# Nanobody substitutions against a Pseudomonas ABM domain-containing protein

The target is an ABM domain-containing protein from Pseudomonas.

Target sequence: MSSRVYVMASFVVKPQGLETMRGVLAELSRQTALEPGCLEYAYYQSLANPLEFSSFEVWEDPDSEARHWQTPHLQAALAQASDLLQGDARIVKYQRVTG

Starting nanobody, numbered sequentially along the chain: EVQLVESGGGLVQPGGSLRLSCAASGFKFRYYAMHWVRQAPGKGLEWIGRIIFSGDTNYAPSLKSLVTISRDNSKNTLYLQMNSLRAEDTATYYCVRSLGGEGISGLDHWGQGTTVTVSS

A model of the two together, with the target as the first chain:
Amino acid sequence: MSSRVYVMASFVVKPQGLETMRGVLAELSRQTALEPGCLEYAYYQSLANPLEFSSFEVWEDPDSEARHWQTPHLQAALAQASDLLQGDARIVKYQRVTG
Amino acid sequence: EVQLVESGGGLVQPGGSLRLSCAASGFKFRYYAMHWVRQAPGKGLEWIGRIIFSGDTNYAPSLKSLVTISRDNSKNTLYLQMNSLRAEDTATYYCVRSLGGEGISGLDHWGQGTTVTVSS
């Protein structure tokens, strides 16, 4: 039985914030990939609307996902992103139902 | 412009309780880790604790059983509940915004402070 946690974040970026947000997400991803228990972590830009972004994340277990929230690099990314977003980010956790 | 305004300080008897508030404006409050820090007369700064985006909190070990930090994102307000107050809790209490990252340089904006005096 897998204890993996799957996370998807969705958000819309202000047009003038696109270049800055890509930098924020790149640095966040670089540091997050080094965390124990981070199995997959990436951000994707919508092909239909270039202002829309999603993450797809896989964490080994609930503890590793919880520790991610405590990291200095996530806190820094959230602060930097705050002025670049239209509205709020939506972050949802899942467990796998197929396979 | 970033503003943090603390309130709720005053004179309290030993053993009493007090809730401090910090009104935030000029930034998207929800996204920032927020801290409480205090400074007793003639002493250095003492970190009390923080609350992050998820609502999770972390406290100085010596204060963990005595304080509770909360936030109301709809009102852009940070709170510090203090219980079982002692004379050594007399201090100026500061609300502080964190930019994240490591170390003290991430604490970028400080309120003016509110003074709590614990005295008979």

All structures and outcomes here are computed predictions, and none is a laboratory measurement.

## 1. Y32→N and G101→E

The binder substitutions Y32→N in CDR1 and G101→E in CDR3 are expected to reduce affinity. N32 still rests against target A79 but lacks the tyrosine's hydrogen bonds to S82 and the A79 backbone, probably because it is shorter. Binder position 101 also loses its backbone hydrogen bond to target P72. The starting design remains the parent sequence.

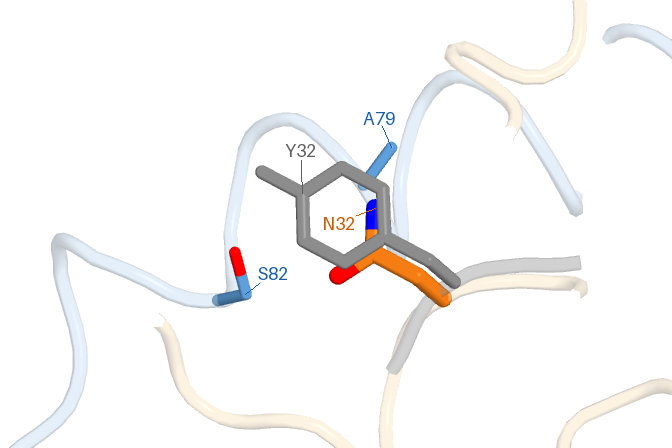
Y32→N is shown near target A79 and S82, with the old side chain gray, the new one orange and target residues blue. The close-ups each come from a single predicted structure, whose polar contacts are dashed; the text follows the consensus of the predictions, so the two can differ.

## 2. Y31→L and Y32→L

With Y31→L and Y32→L in CDR1, the modelled interaction gets much weaker. Y31 ordinarily lies against target L78, S82 and L85 and hydrogen-bonds to D88 and the A89 backbone. Leucine is hydrophobic but lacks a hydroxyl, so it probably cannot replace either tyrosine's polar contacts. The variant has no reliable placement.

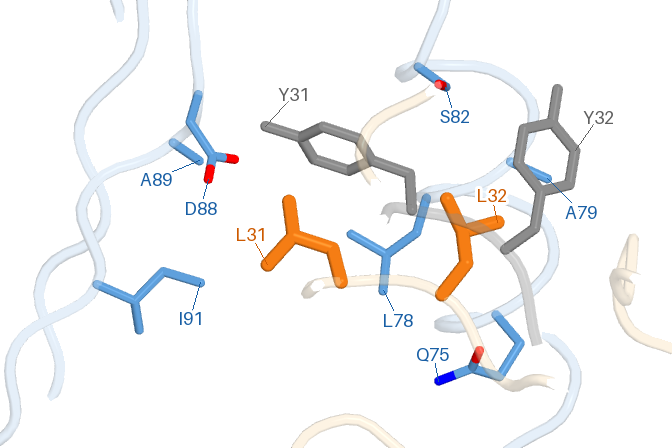
Y31→L and Y32→L appear beside target L78, A79, S82 and D88.

## 3. R30→A and Y31→W

Combining R30→A and Y31→W in CDR1 gives a large predicted loss. Alanine cannot form R30's salt bridge to target D88, and tryptophan is bulkier than tyrosine and lacks its hydroxyl. Both substitutions may disturb the hold on D88, although the new contacts are uncertain.

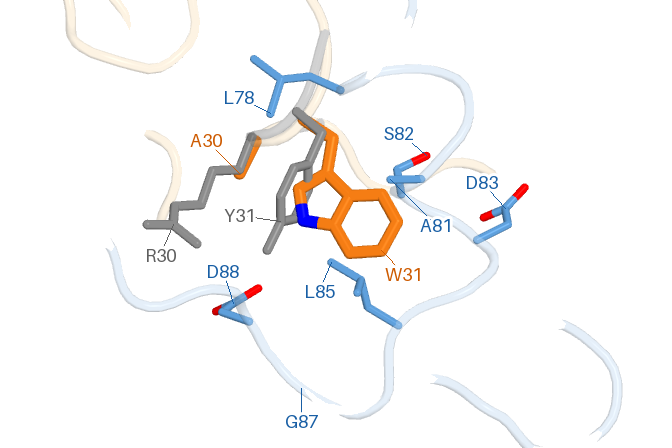
R30→A and Y31→W are overlaid on the parent pose near target S82, L85 and D88.

## 4. I52→N and L99→I

I52→N in CDR2 and L99→I in CDR3 are expected to reduce affinity sharply. In the parent sequence, I52 sits against target W69 and Q75, while L99 only grazes target Q75, A76 and A79. No dependable binding geometry emerges, but a polar amide plausibly suits the W69 ring less well than isoleucine does.

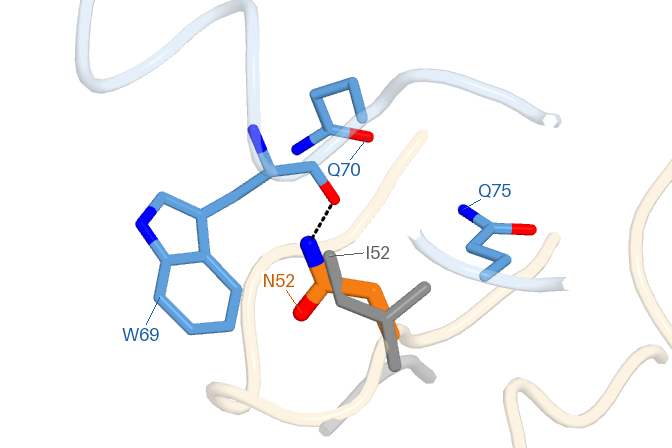
I52→N is shown with target W69, Q70 and Q75.

## 5. Y31→M and S54→R

Y31→M in CDR1 with S54→R in CDR2 makes the modelled interaction far weaker. Methionine lacks the ring and hydroxyl of Y31, and arginine brings a long, charged chain to where serine meets target W69. Either could be responsible, and the binder's position is unresolved.

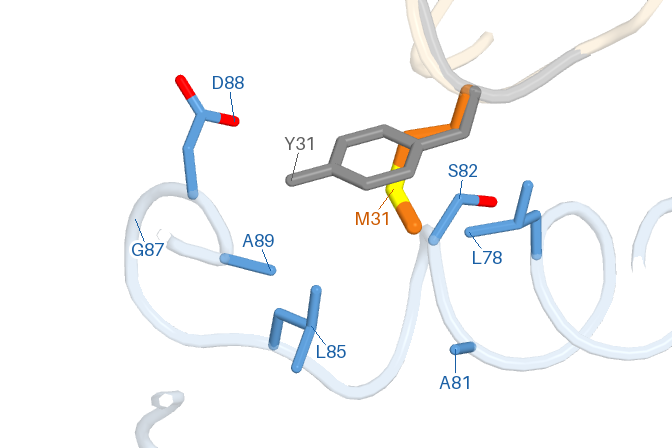
Y31→M is superimposed on the parent pose beside target L78, L85 and D88.

## 6. Y31→R and L99→I

Pairing Y31→R in CDR1 with L99→I in CDR3 produces a large predicted loss. The variant cannot be placed with confidence. A charged arginine seems poorly matched to target L78 and L85, which meet the tyrosine, though the substitution at binder position 99 may also contribute.

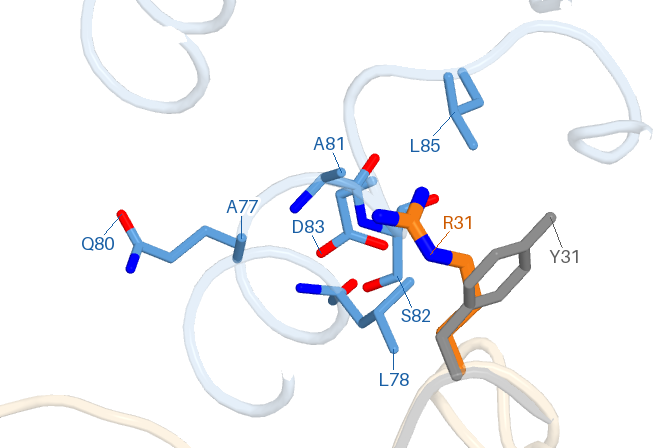
Y31→R is laid onto the parent pose near target L78, S82 and L85.

## 7. S98→R and G100→P

The CDR3 substitutions S98→R and G100→P are expected to reduce affinity greatly. S98 has no persistent target contact, and G100 only brushes target P72, Q75 and A76, so lost contacts explain little. Arginine's bulk or proline's rigidity may distort the loop, but the modelled complex is too uncertain to tell.

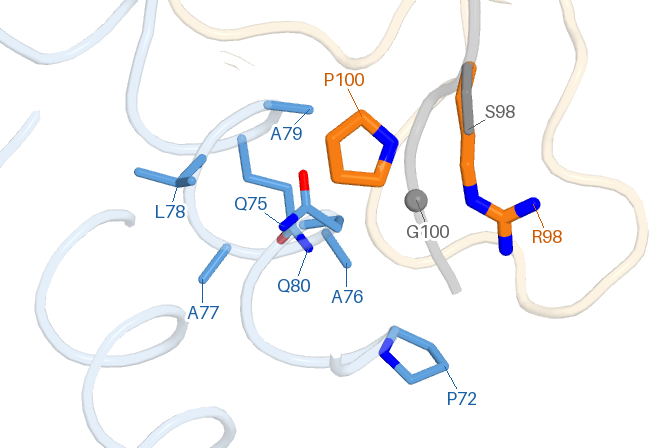
S98→R and G100→P are overlaid on the parent pose alongside target P72, Q75 and A76.

## 8. K28→I and L99→M

After K28→I in CDR1 and L99→M in CDR3, the modelled interaction gets much weaker. K28 hydrogen-bonds to the target backbone at S82 and L85, which an isoleucine side chain cannot do. This may explain the lack of a settled pose, although methionine's effect is not isolated. The parent sequence is still the starting design.

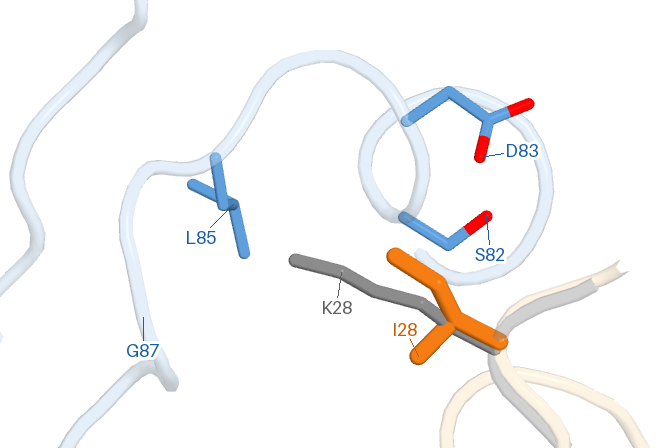
K28→I is superimposed on the parent pose near target S82, D83 and L85.

## 9. Y32→R and T57→A

Y32→R in CDR1 and T57→A in CDR2 give a predicted gain, and both enter the parent sequence. R32 stays against target A79 without the tyrosine's hydrogen bonds, while binder position 57 has no lasting contact before or after. Binder K28 trades its hydrogen bond to target L85 for one to D83, and binder Y31 and F53 lose contact with target L78. These shifts do not readily explain the gain.

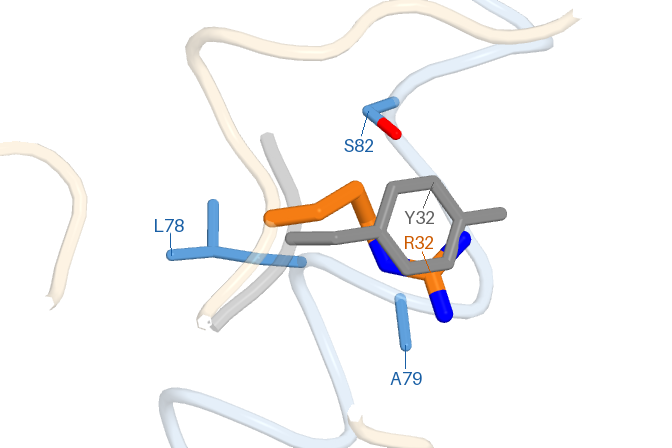
Y32→R appears with target L78, A79 and S82.

## 10. R32→Y and S54→T

The CDR1 reversion R32→Y, together with S54→T in CDR2, is expected to enhance affinity. Y32 recovers its hydrogen bonds to target S82 and the A79 backbone. T54 meets target W69, which S54 does not steadily reach in this parent, perhaps thanks to the added methyl group.

Binder K28 returns from target D83 to the S82 and L85 backbone, and binder Y31 shifts its packing from target D88 to L78. Both substitutions are carried forward with A57.

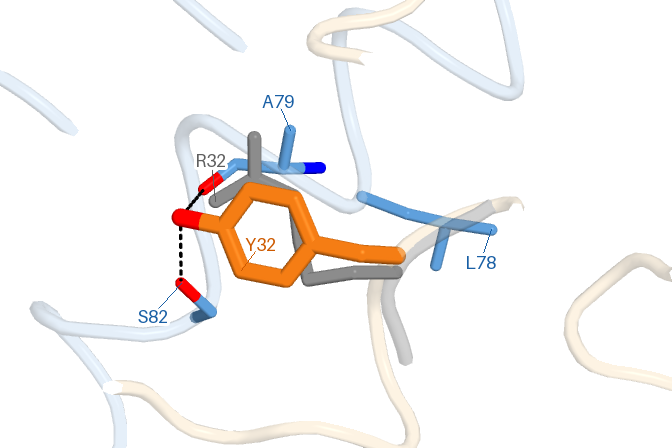
R32→Y is shown beside target L78, A79 and S82.

## 11. L99→W and G100→Y

Introducing L99→W and G100→Y into CDR3 brings a large predicted loss. The original residues lightly touch the target helix around Q75 and A76. Two aromatic side chains may be too bulky there, though no trustworthy pose is available to confirm crowding.

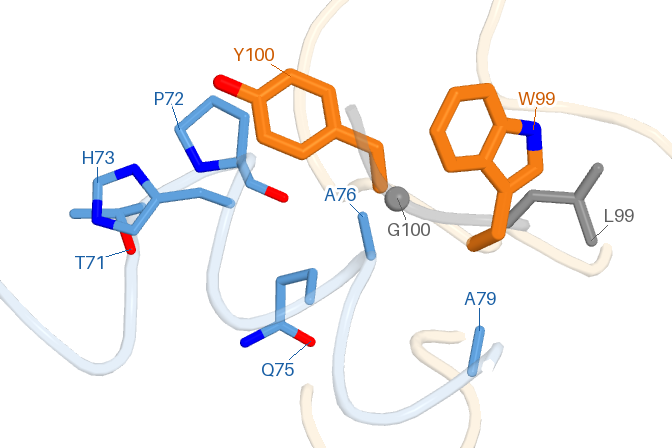
L99→W and G100→Y are laid onto the parent pose near target P72, Q75, A76 and A79.

## 12. A33→V and L99→I

With A33→V in CDR1 and L99→I in CDR3, the modelled interaction becomes far weaker. Both parent residues only skim the target near Q75, and the variant's placement is uncertain, so contacts offer no clear cause. Branching close to the backbone may fit poorly. Trials 4 and 6 also contain L99→I, but neither tests it alone.

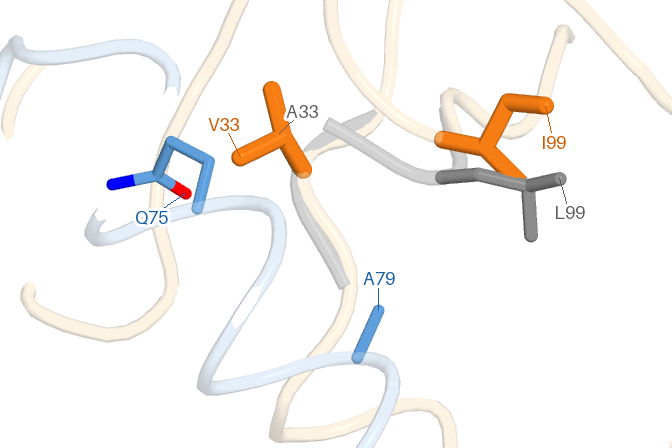
A33→V and L99→I are overlaid on the parent pose beside target Q75 and A79.

## 13. Y32→F and F53→R

Y32→F in CDR1 and F53→R in CDR2 are expected to reduce affinity substantially. F53 covers a hydrophobic target patch of W69, L78 and I91, probably a poor setting for arginine. F32 also lacks tyrosine's hydroxyl, although trial 9 suggests that hydrogen bonds at this position are dispensable. The variant finds no convincing pose.

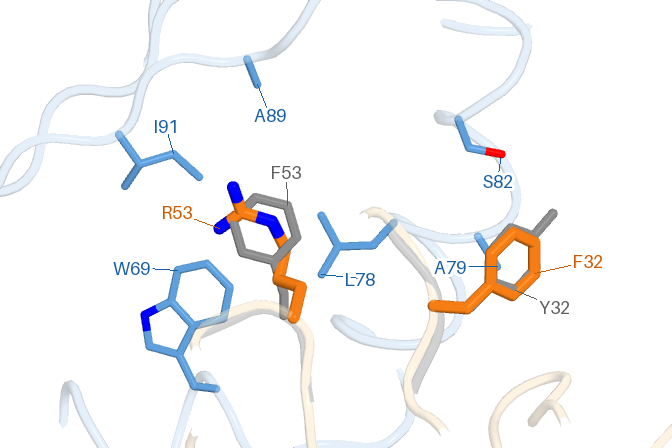
Y32→F and F53→R are superimposed on the parent pose near target W69, L78, A79 and I91.

## 14. S98→D and L99→N

With S98→D and L99→N in CDR3, the modelled interaction gets stronger, and both join the parent sequence. D98, like serine, makes no stable target contact, and N99 grazes target Q75, A76 and A79 as leucine does. Hydrogen bonds disappear from binder Y32 to target S82, and from binder R50 and G101 to the target backbone at Q70 and P72, respectively. The contacts leave the gain unexplained; the polar pair may favor a suitable loop shape.

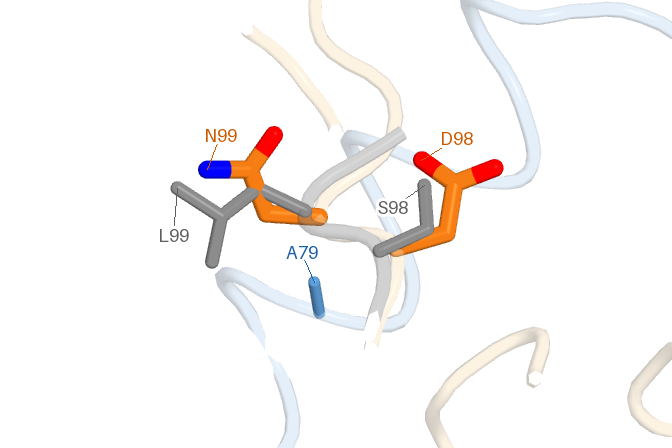
S98→D and L99→N are shown with target A79.

## 15. R50→H and T54→M

The CDR2 substitutions R50→H and T54→M yield a predicted loss. R50's hydrogen bond to target Q70 gives way to a marginal contact, plausibly because histidine is shorter. M54 still lies against target W69, and a new hydrogen bond from binder N58 to target Q70 apparently does not compensate.

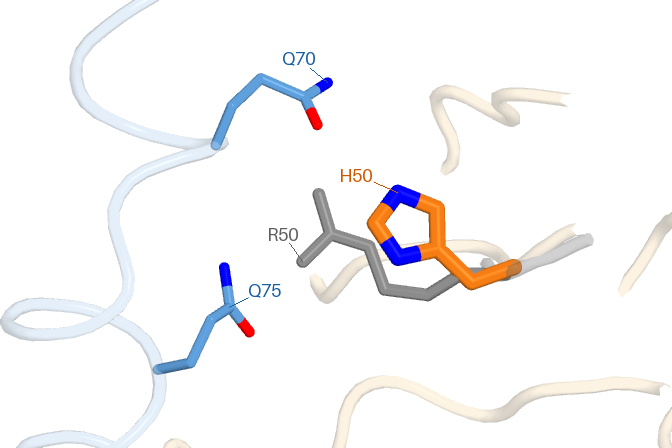
R50→H appears near target Q70 and Q75.

## 16. I52→P and D56→T

Together, I52→P and D56→T in CDR2 are expected to reduce affinity greatly. P52 keeps contact with target W69, and the binder backbone gains hydrogen bonds from T56 to target Q70 and from Y31 and A33 to target Q75. However, binder Y32 loses its bond to the target A79 backbone, and binder K28 approaches the like charge of target K14. The interface may be shifting unfavorably despite the added bonds.

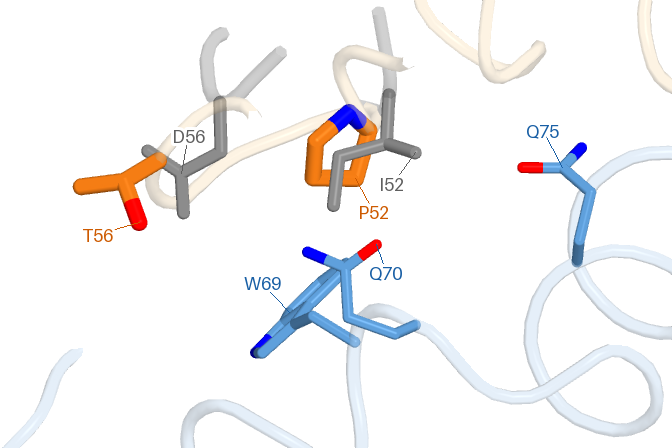
I52→P and D56→T are shown beside target W69, Q70 and Q75.

## 17. R30→Y and R50→Q

R30→Y in CDR1 and R50→Q in CDR2 result in a large predicted loss, leaving the parent sequence unchanged. Tyrosine cannot keep the salt bridge to target D88, and glutamine may fall short of target Q70. The new contacts cannot be assigned reliably.

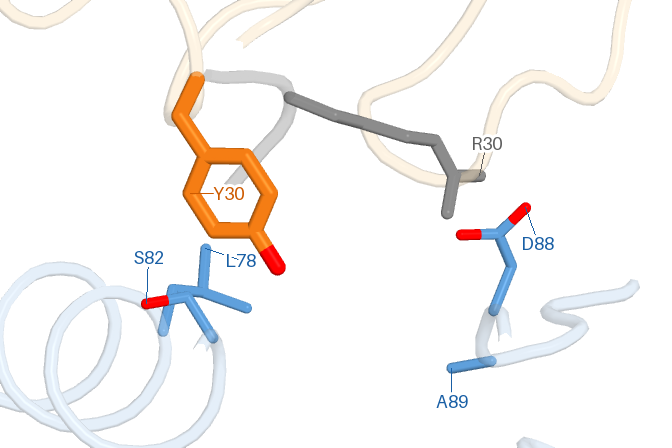
R30→Y appears with target L78, S82, D88 and A89.

## Final design and target preferences

The best design comes from trial 14 and carries S54→T, T57→A, S98→D and L99→N. Its modelled interaction is far stronger than that of the starting nanobody.

Final sequence: EVQLVESGGGLVQPGGSLRLSCAASGFKFRYYAMHWVRQAPGKGLEWIGRIIFTGDANYAPSLKSLVTISRDNSKNTLYLQMNSLRAEDTATYYCVRDNGGEGISGLDHWGQGTTVTVSS

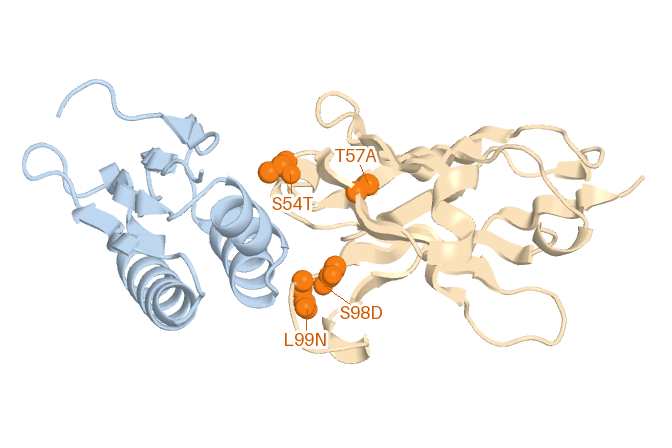
The final complex shows the target in pale blue and the binder in pale orange, with side chains that differ from the start as orange spheres.

The predictions favor a CDR1 with K28 donating hydrogen bonds to the target backbone, R30 pairing with target D88, and Y31 combining ring packing with hydrogen bonding. Binder Y32 suits target A79, although arginine is tolerated alongside A57. In CDR2, they favor hydrophobic I52 and F53 and a compact T54 around target W69, with the long R50 side chain reaching target Q70. In CDR3, they favor the polar D98 and N99 pair beside G100.

The predictions disfavor variants that replace Y31, remove CDR1's positive charges, put polar residues at binder positions 52 or 53, introduce proline at 52 or 100, or add bulk to CDR3. Because every trial changes two residues, each single-position preference remains an inference.